The target was the conjugal transfer protein TraR from Gammaproteobacteria, or possibly one domain of it.

Target sequence: MNEQLKQQLHLQLQQMLESLLAQIAAQTSDVQVVELDQSRLGRLSRIDALQGQQMELETARRKQHQLQVIEGALLRINSDEYGSCFVCGEDIDLNRLMFDPTVTRCINCS

The binder was an antibody Fv, with the starting sequence: VH: QVQLVQSGAEVKKPGSSVKVSCKASGYNIEVSPIHWVRQAPGQGLEWMGWIDPFQGDTQYNEKFKGRVTITADKSTSTAYMELSSLRSEDTAVYYCARIHRGLMYWGQGTTVTVSS VL: DIQMTQSPSSLSASVGDRVTITCKASQNINNLLAWYQQKPGKAPKSLISSASTLRSGVPSRFSGSGSGTDFTLTISSLQPEDFATYFCQQLVSDPLTFGQGTKVEIK

A model of the two together, with the target as the first chain:
């Protein structure tokens, strides 16, 4: 992989990280706990609030996983291991990396 | 200089467990998977499984299902392989390895002897 | 699982001989095959990746060829330090299986 392409993918990963951090910051910091307003609403409203809390917790878990995936790719791009398949060690196709710079397996090992 | 340095030889009784360590030096263990391979005396090589040390994801050879656990400690740059319910046929040299550019680069090996 | 079958399982040869070792995969592995050399009491050493790519520092008398299911390791002029066991390995899918080995002995 030439240095120019590597720099382009590095910038793409940084942009993905910044976008993800902005999404996390836009959500409430208390994603684990939602206080229900029981004085105004009935049982159906509490069920909707609990379902919303479960979706927020699942979304937070997915975003934390995404963050780890991006951080792993950033770590690798600062080394000589970026773009190598985790299974066979061959170069991952550039089109796969241009589409998703966090991929770790070539097409033959997917 | 990139090296994988393994823990020393072990003698174990049947039914016990062994945990072999593999310390990476000269590079960050988190950048690539660590594989485990064993070789019984006079026998061929047998792939046991691998770990992505950054994510913690693992894959195991079904032959060892339920008996092998592979872990990693990012802070010490060390991977571990634990094999439980040991049998005499588990007597082997156990290797850790990383794949770089389509080749495995091997640790020095850890001899595990299982005897009564 | 992909089975890797090496032949011969052992051979005897003299210094200067041309040695050929074959490796057959039970299914297509493209060129995702590696060759290793192992001396007694030592960990395997990498020789060839991607069926034919020689590792830096490996003597040019070693060469690899093949693709798909049939692969060959050749030592063009055997040297005293080449008496060892040789293994192939497929790197396509888990489990990453090895051939059973070919022991090259002095005649």
């Amino acid at each position: 992989m030439n240095e120019q392409l590597k720099q382009q993918l590095h910038l793409q990963l940084q942009q993905m990280l910044e976008s993800l951090l902005a999404q996390i910051a836009a959500q409430t910091s208390d994603v684990q706990v939602v206080e229900l307003d029981q004085s105004r609403l009935g049982r159906l409203s509490r069920i909707d609030a609990l379902q919303g809390q479960q979706m927020e917790l699942e979304t937070a878990r997915r975003k934390q996983h995404q963050l780890q995936v991006i951080e792993g790719a950033l770590l690798r791009i600062n080394s000589d291991e970026y773009g190598s398949c985790f299974v066979c060690g061959e170069d991952i196709d550039l089109n796969r990396l241009m589409f998703d710079p966090t991929v770790t397996r070539c097409i033959n090992c997917s | 200089q990139v090296q994988l340095v393994q823990s020393g030889a072990e003698v174990k009784k049947p039914g016990s467990s062994v945990k072999v360590s593999c310390k990476a030096s000269g590079y960050n263990i988190e950048v690539s998977p660590i594989h485990w391979v064993r070789q019984a005396p006079g026998q061929g090589l047998e792939w046991m499984g691998w770990i992505d040390p950054f994510q913690g994801d693992t894959q195991y050879n079904e032959k060892f299902k339920g008996r092998v656990t592979i872990t990693a400690d990012k802070s010490t740059s060390t991977a571990y392989m634990e094999l439980s319910s040991l049998r005499s046929e588990d007597t082997a040299v156990y290797y850790c390895a990383r794949i770089h550019r389509g080749l495995m680069y091997w640790g020095q090996g850890t001899t595990v002897t299982v005897s009564s | 699982d992909i089975q890797m079958t090496q032949s011969p399982s052992s051979l005897s040869a003299s210094v200067g001989d041309r040695v050929t070792i074959t490796c057959k995969a039970s299914q297509n592995i493209n060129n995702l095959l590696a060759w290793y050399q192992q001396k007694p009491g030592k960990a395997p050493k990498s020789l060839i990746s991607s069926a034919s790519t020689l590792r830096s520092g490996v003597p040019s008398r070693f060469s690899g060829s093949g693709s798909g299911t049939d692969f060959t390791l050749t030592i063009s002029s055997l040297q005293p330090e080449d008496f060892a066991t040789y293994f192939c390995q497929q790197l396509v899918s888990d489990p990453l299986t090895f051939g059973q080995g070919t022991k090259v002995e002095i005649k």

The site comprised a helical stretch from H65 to R76, loop residues from S79 to E90, and the later residues R105, N108 and C109. Numbering is sequential along each chain. Binder residues are marked VH or VL, and unmarked residues belong to the target. All structures and changes in binding described here were predicted, not measured. Each design was built on and compared with the reference, the best design up to that point.

## Design 1: VH V31W

VH V31, in CDR-H1, packed against L75 and E81. The predicted verdict on V31W was greatly reduced binding. No reliable pose emerged, so the contacts offered no explanation, although the much larger side chain may have been hard to accommodate in this background.

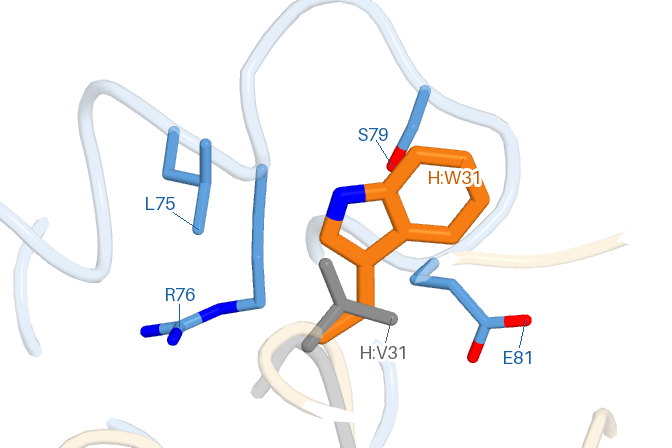
VH V31W near L75, R76, S79 and E81, with the old side chain gray, the new one orange and target residues blue. Dashes in these pictures mark polar contacts in a single prediction; the discussion ignores those that don't recur across predictions.

## Design 2: VH E30L + VH R101K

VH E30 lay against L75, while VH R101, in CDR-H3, hydrogen-bonded to S84 and formed a salt bridge with D91. Predicted binding after both mutations was stronger, and this design became the reference. VH L30 kept the L75 contact, and VH K101 made a backbone hydrogen bond with G89. Leucine plausibly suited a hydrophobic neighbor better than glutamate had, but the two effects could not be separated.

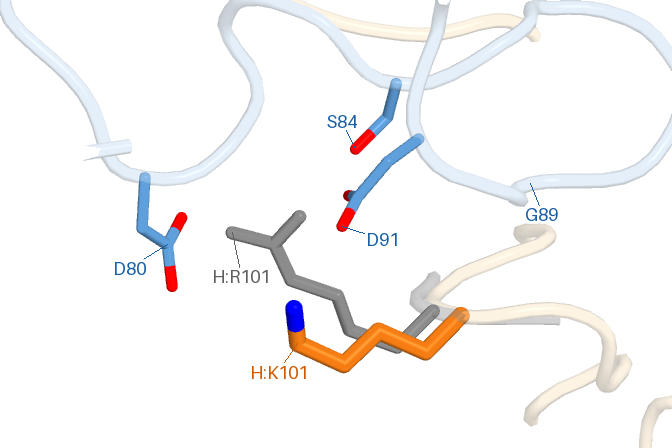
VH R101K with D80, S84, G89 and D91.

## Design 3: VL L91E + VL V92F

In CDR-L3, VL L91 packed against C88, and VL V92 grazed V87, N108 and C109. If these mutations were made, binding would probably be compromised. VL F92 settled against N108, and VL E91 still met C88 but brought a negative charge near E90. The VH G102 backbone bond and the VL L32 contact with C88 both disappeared. Repulsion may have unsettled this region.

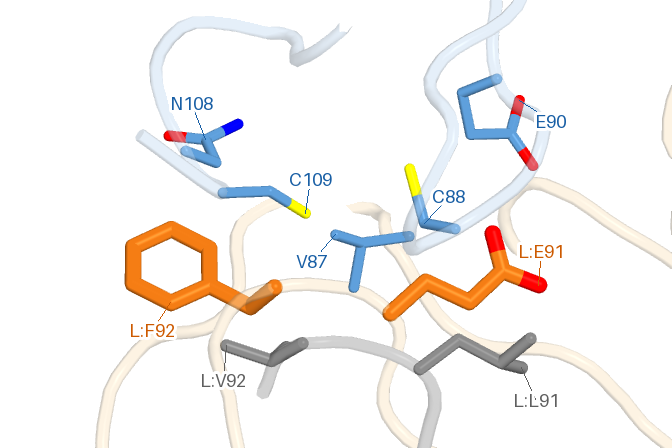
VL L91E + VL V92F with V87, C88, E90, N108 and C109.

## Design 4: VL S50H + VL L91I

VL S50, in CDR-L2, hydrogen-bonded to E90, and VL L91 rested on C88. The double variant was predicted to bind less strongly. VL H50 kept the hydrogen bond and added packing, and VL I91 still touched C88, but VL L32 no longer did. Either histidine's bulk or isoleucine's different branching could have disturbed the fit.

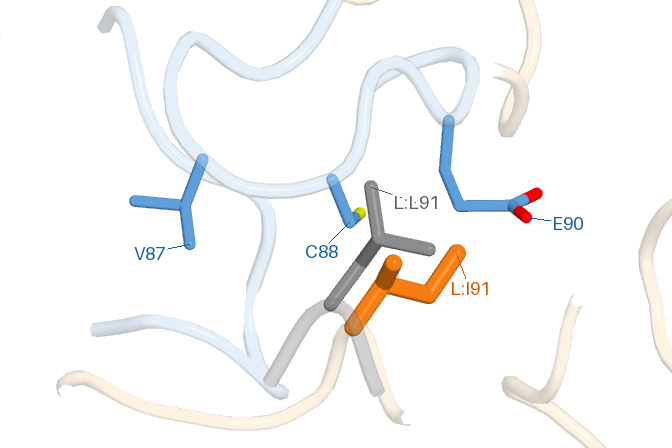
VL L91I with V87, C88 and E90.

## Design 5: VH V31P

In the reference, VH V31 touched L75, R76 and E81. The computed verdict on V31P was reduced binding. Proline retained L75 and E81 but lost R76, and neighboring VH L30 came away from L75. Its constrained backbone probably reshaped CDR-H1.

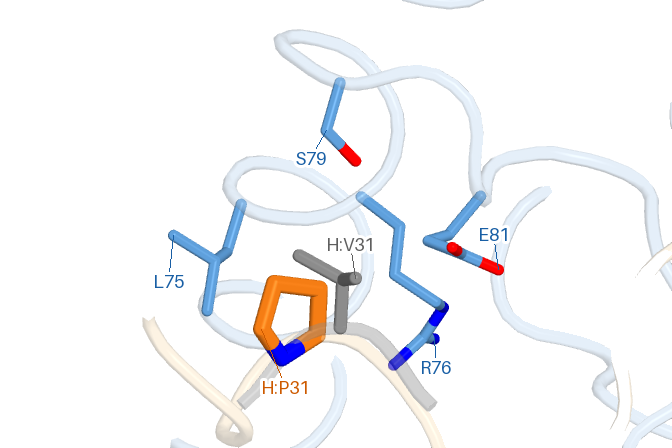
VH V31P with L75, R76, S79 and E81.

## Design 6: VH V31Q + VH W50E

VH V31 sat against L75, R76 and E81, while VH W50, in CDR-H2, only brushed R105. Modelled binding after the pair was much weaker. VH E50 gained a salt bridge with R105, but VH Q31 lost R76, VH L30 left L75, and VH Q55 lost its hydrogen bond to the Q68 backbone. The new ion pair apparently could not offset a poorer fit along the helix.

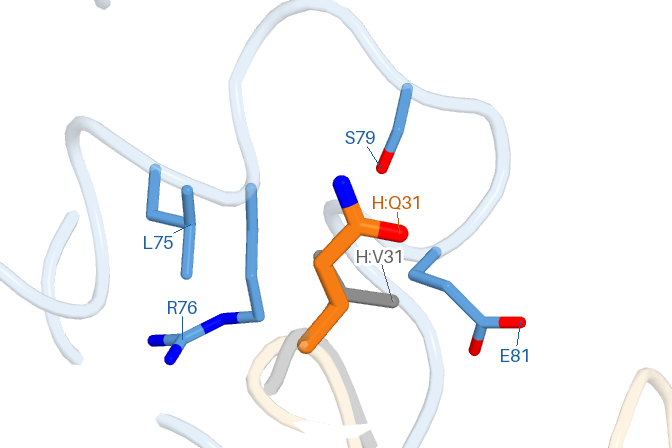
VH V31Q with L75, R76, S79 and E81.

## Design 7: VH N28V

VH N28, in CDR-H1, had only a glancing contact with L75. With N28V, binding was expected to be severely compromised. Valine found no stable partner, and both the VH L30 contact with L75 and the VH H100 hydrogen bond to E81 were lost. Asparagine may have held the loop in shape, which would explain how a peripheral residue mattered so much.

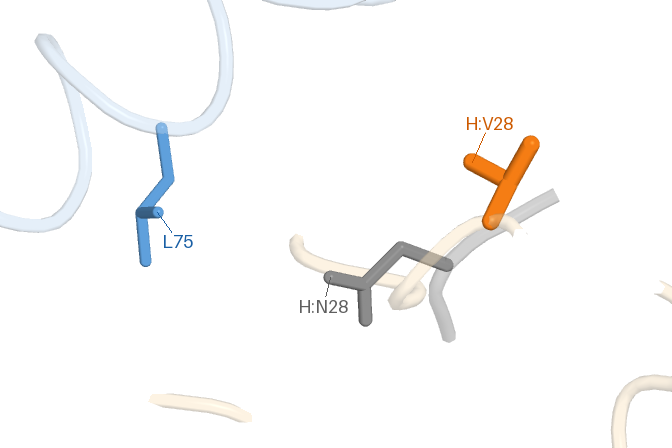
VH N28V beside L75.

## Design 8: VH D52Y

VH D52, in CDR-H2, packed against F86. The D52Y variant was predicted to bind more strongly and became the reference. Tyrosine kept the F86 contact and hydrogen-bonded to R76, although VH Q55 lost its bond to the Q68 backbone. An aromatic ring likely suited F86 better than a carboxylate, while the hydroxyl could reach a polar partner.

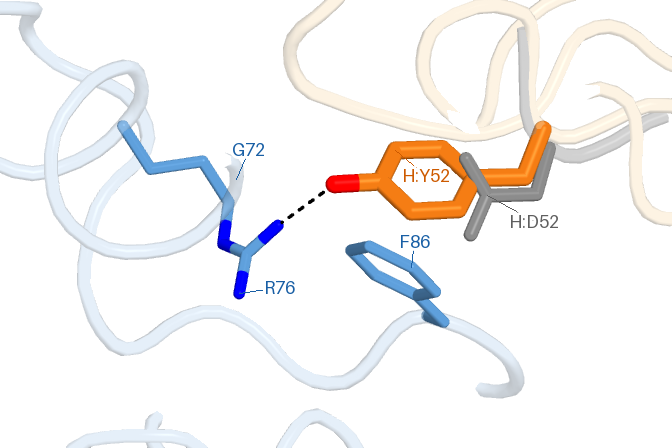
VH D52Y with G72, R76 and F86.

## Design 9: VH L30S + VH S32L

VH L30 packed against L75, and VH S32 just reached F86. The predicted verdict was essentially unchanged binding, and the reference was retained. VH S30 kept only a faint contact with L75, whereas VH L32 packed against E81 and F86. A loss and a gain may have canceled.

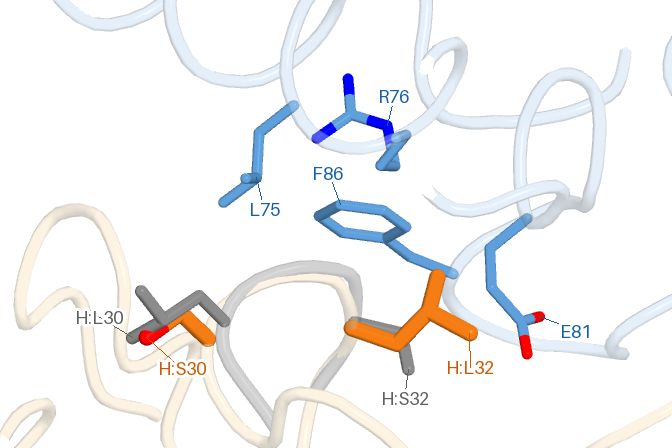
VH L30S + VH S32L with L75, R76, E81 and F86.

## Design 10: VH R98I + VH G102N

In CDR-H3, VH R98 formed a salt bridge with E81, and VH G102 made a backbone hydrogen bond with C88. Computed binding after these mutations was weaker. VH I98 had no persistent target contact, and VH N102 lay against E90 without the backbone bond. Either lost interaction could have contributed.

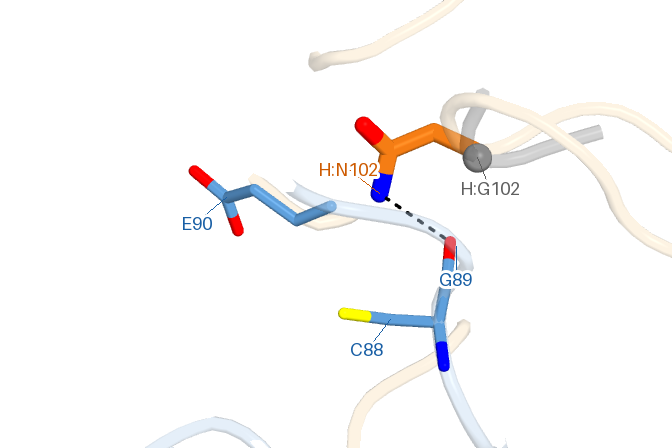
VH G102N with C88, G89 and E90.

## Design 11: VH S32D + VL L32F

VH S32 lightly touched F86, and VL L32, in CDR-L1, packed against C88. Were both replaced in this way, binding was predicted to suffer badly. VL F32 spread across C88, E90 and N108, and VH D32 met F86 but placed its charge near E81. Repulsion was a plausible cause, though the larger phenylalanine could not be excluded.

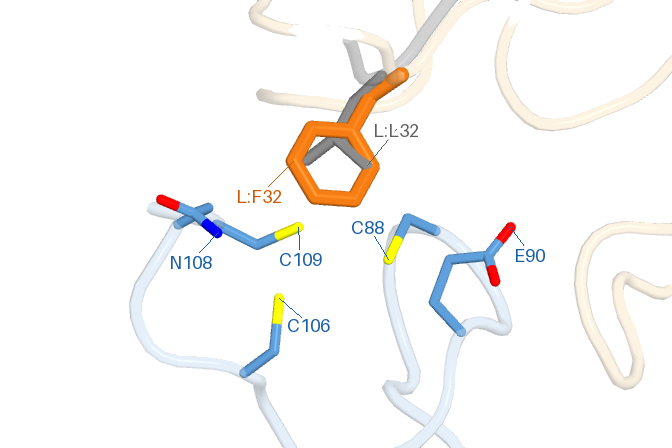
VL L32F with C88, E90, C106, N108 and C109.

## Design 12: VH Q55I + VL S50H

VH Q55 lay against Q68, and VL S50 hydrogen-bonded to E90. This variant was expected to bind less strongly. VH I55 touched both Q68 and V69, and VL H50 again bonded to and packed against E90, so the contacts did not explain the decline. Its recurrence cast suspicion on VL S50H, which was never tested alone.

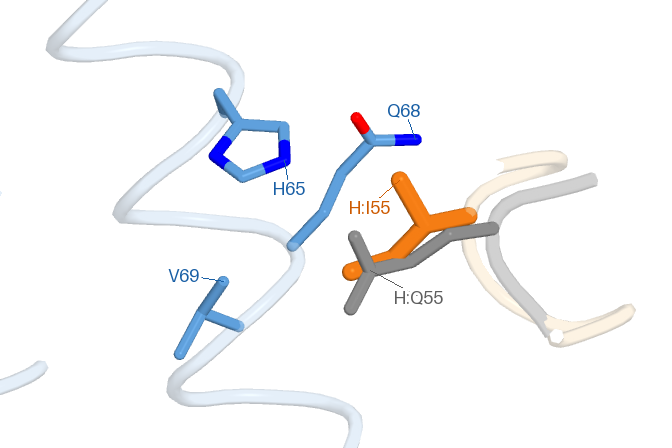
VH Q55I with H65, Q68 and V69.

## Design 13: VH Y52I + VH R98M

VH Y52 engaged R76 and F86, and VH R98 paired with E81. The modelled verdict was sharply reduced binding. VH I52 kept F86 but could not hydrogen-bond to R76, and VH M98 made no lasting contact. Binder contacts appeared at H65, V87 and N108, while others were lost at L75, Q68 and C88. Removing two polar links together probably let the interface shift.

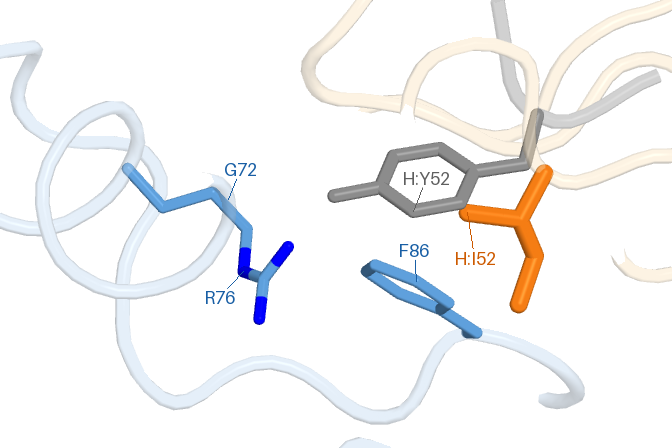
VH Y52I with G72, R76 and F86.

## Design 14: VH K101R + VH G102W

In this reference, VH K101 had a salt bridge with D91 and a backbone bond with G89, while VH G102 bonded to the C88 backbone. Predicted binding after the pair was far weaker. VH R101 paired with D80 instead, and VH W102 packed against G89 and E90, its backbone now bonding to G89. Despite added packing elsewhere, the bulky indole may have forced CDR-H3 out of register with the target loop.

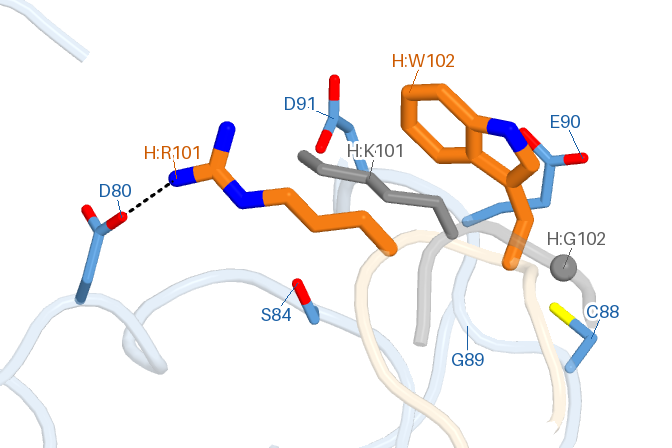
VH K101R + VH G102W with D80, S84, C88, G89, E90 and D91.

## Design 15: VH V31W + VL P95R

VH V31 touched L75, R76 and E81, whereas VL P95, in CDR-L3, had no regular target contact. With these mutations, binding was predicted to improve, and the design became the reference. VH W31 kept valine's partners, reached S79 and made a backbone hydrogen bond to R76. VL R95 stayed clear of the target, but VL D94 now packed against V87, and VH S32 against F86.

The contrast with design 1 suggested that context mattered: the intervening mutations may have accommodated tryptophan, or removing proline may have helped by relaxing CDR-L3.

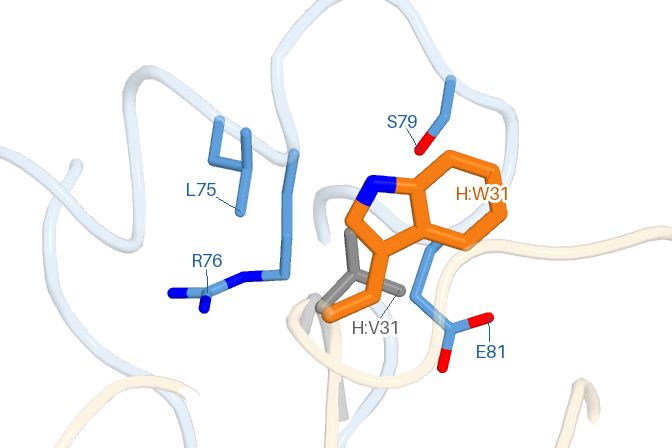
VH V31W with L75, R76, S79 and E81.

## Design 16: VH W31V + VH Q55S

VH W31 covered L75, R76, S79 and E81, and VH Q55 touched Q68. The variant was predicted to bind about as strongly, so the reference stayed. VH V31 gave up S79 and the backbone bond, while VH S55 still met Q68. Unless serine compensated, tryptophan was contributing little, which left open a role for VL P95R in the preceding gain.

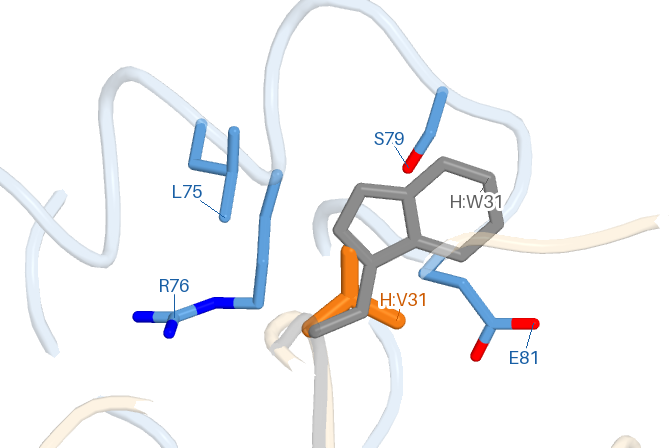
VH W31V with L75, R76, S79 and E81.

## Design 17: VH R98Y

VH R98 still formed its salt bridge with E81. The computed verdict on R98Y was roughly unchanged binding, and it was not carried forward. Tyrosine made no consistent target contact, but VH Y27 now packed against E81. The salt bridge therefore seemed dispensable here, perhaps because the new packing compensated.

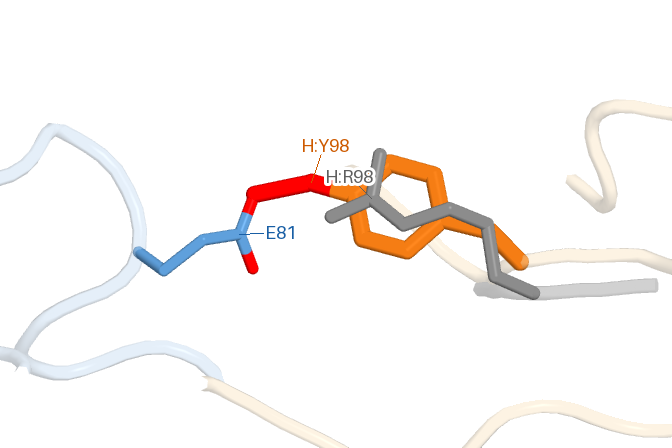
VH R98Y near E81.

## Design 18: VH R98Q + VL L91D

VH R98 paired with E81, and VL L91 packed against C88. Predicted binding after both mutations was much weaker. VH Q98 lost touch with the target, although VL D91 stayed against C88. VH Y52 switched its hydrogen bond from R76 to R105, VH D57 engaged H65, and contacts with L75 and Q68 were lost. As in design 3, an acid beside C88 may have been unfavorable, though VH R98Q could also have driven the rearrangement.

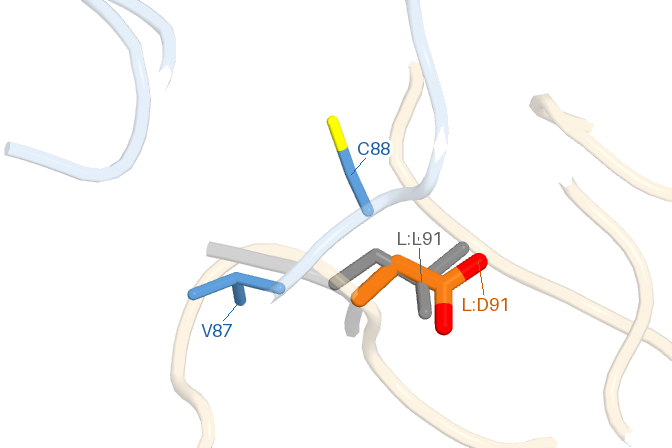
VL L91D with V87 and C88.

## The final design

Design 15 was the best overall, carrying VH E30L + VH V31W + VH D52Y + VH R101K + VL P95R. It was predicted to bind far more strongly than the starting Fv, and its interface was modelled with confidence.

Final sequence: VH: QVQLVQSGAEVKKPGSSVKVSCKASGYNILWSPIHWVRQAPGQGLEWMGWIYPFQGDTQYNEKFKGRVTITADKSTSTAYMELSSLRSEDTAVYYCARIHKGLMYWGQGTTVTVSS VL: DIQMTQSPSSLSASVGDRVTITCKASQNINNLLAWYQQKPGKAPKSLISSASTLRSGVPSRFSGSGSGTDFTLTISSLQPEDFATYFCQQLVSDRLTFGQGTKVEIK

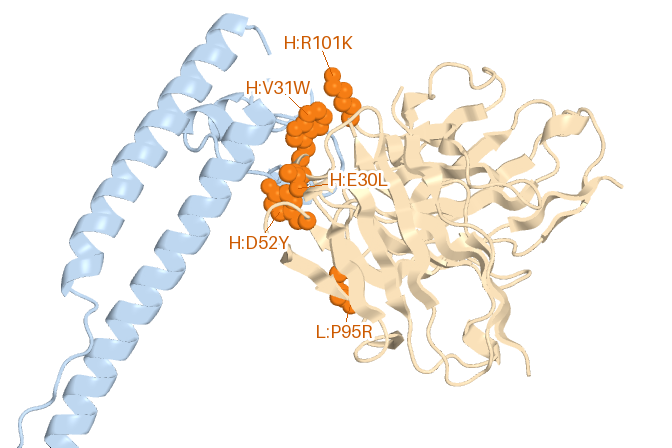
The final complex, with the target pale blue, the binder pale orange and side chains that differ from the start as orange spheres.

## What the predictions favored

Along the helix and adjoining loop, the predictions favored nonpolar and aromatic side chains: VH L30 and VH W31 against L75, the unmutated VH F54 across Q68 to L75, and VH P33 and VH Y52 against F86. Tyrosine at VH 52, which also reached R76, was the only gain isolated to one mutation. Valine appeared workable at VH 31, but proline was disfavored, and VH N28 was worth preserving despite its minimal contact.

The acidic loop was met by polar partners: VH S32, VH H100 and the replaceable VH R98 at E81, and the small VL S50 at E90. VH K101 bonded to the G89 backbone, and designs that replaced the adjacent VH G102 fared worse. Aliphatic VL L32, VL L91 and VH I99 surrounded C88, while VL D94 paired with R105.

The paired mutations suggested avoiding acids at VH 32 and VL 91, near E81 and E90, and added bulk at VH 102 and VL 50. Extra contacts alone did not reliably improve predicted binding, particularly when they came with losses at L75 or C88.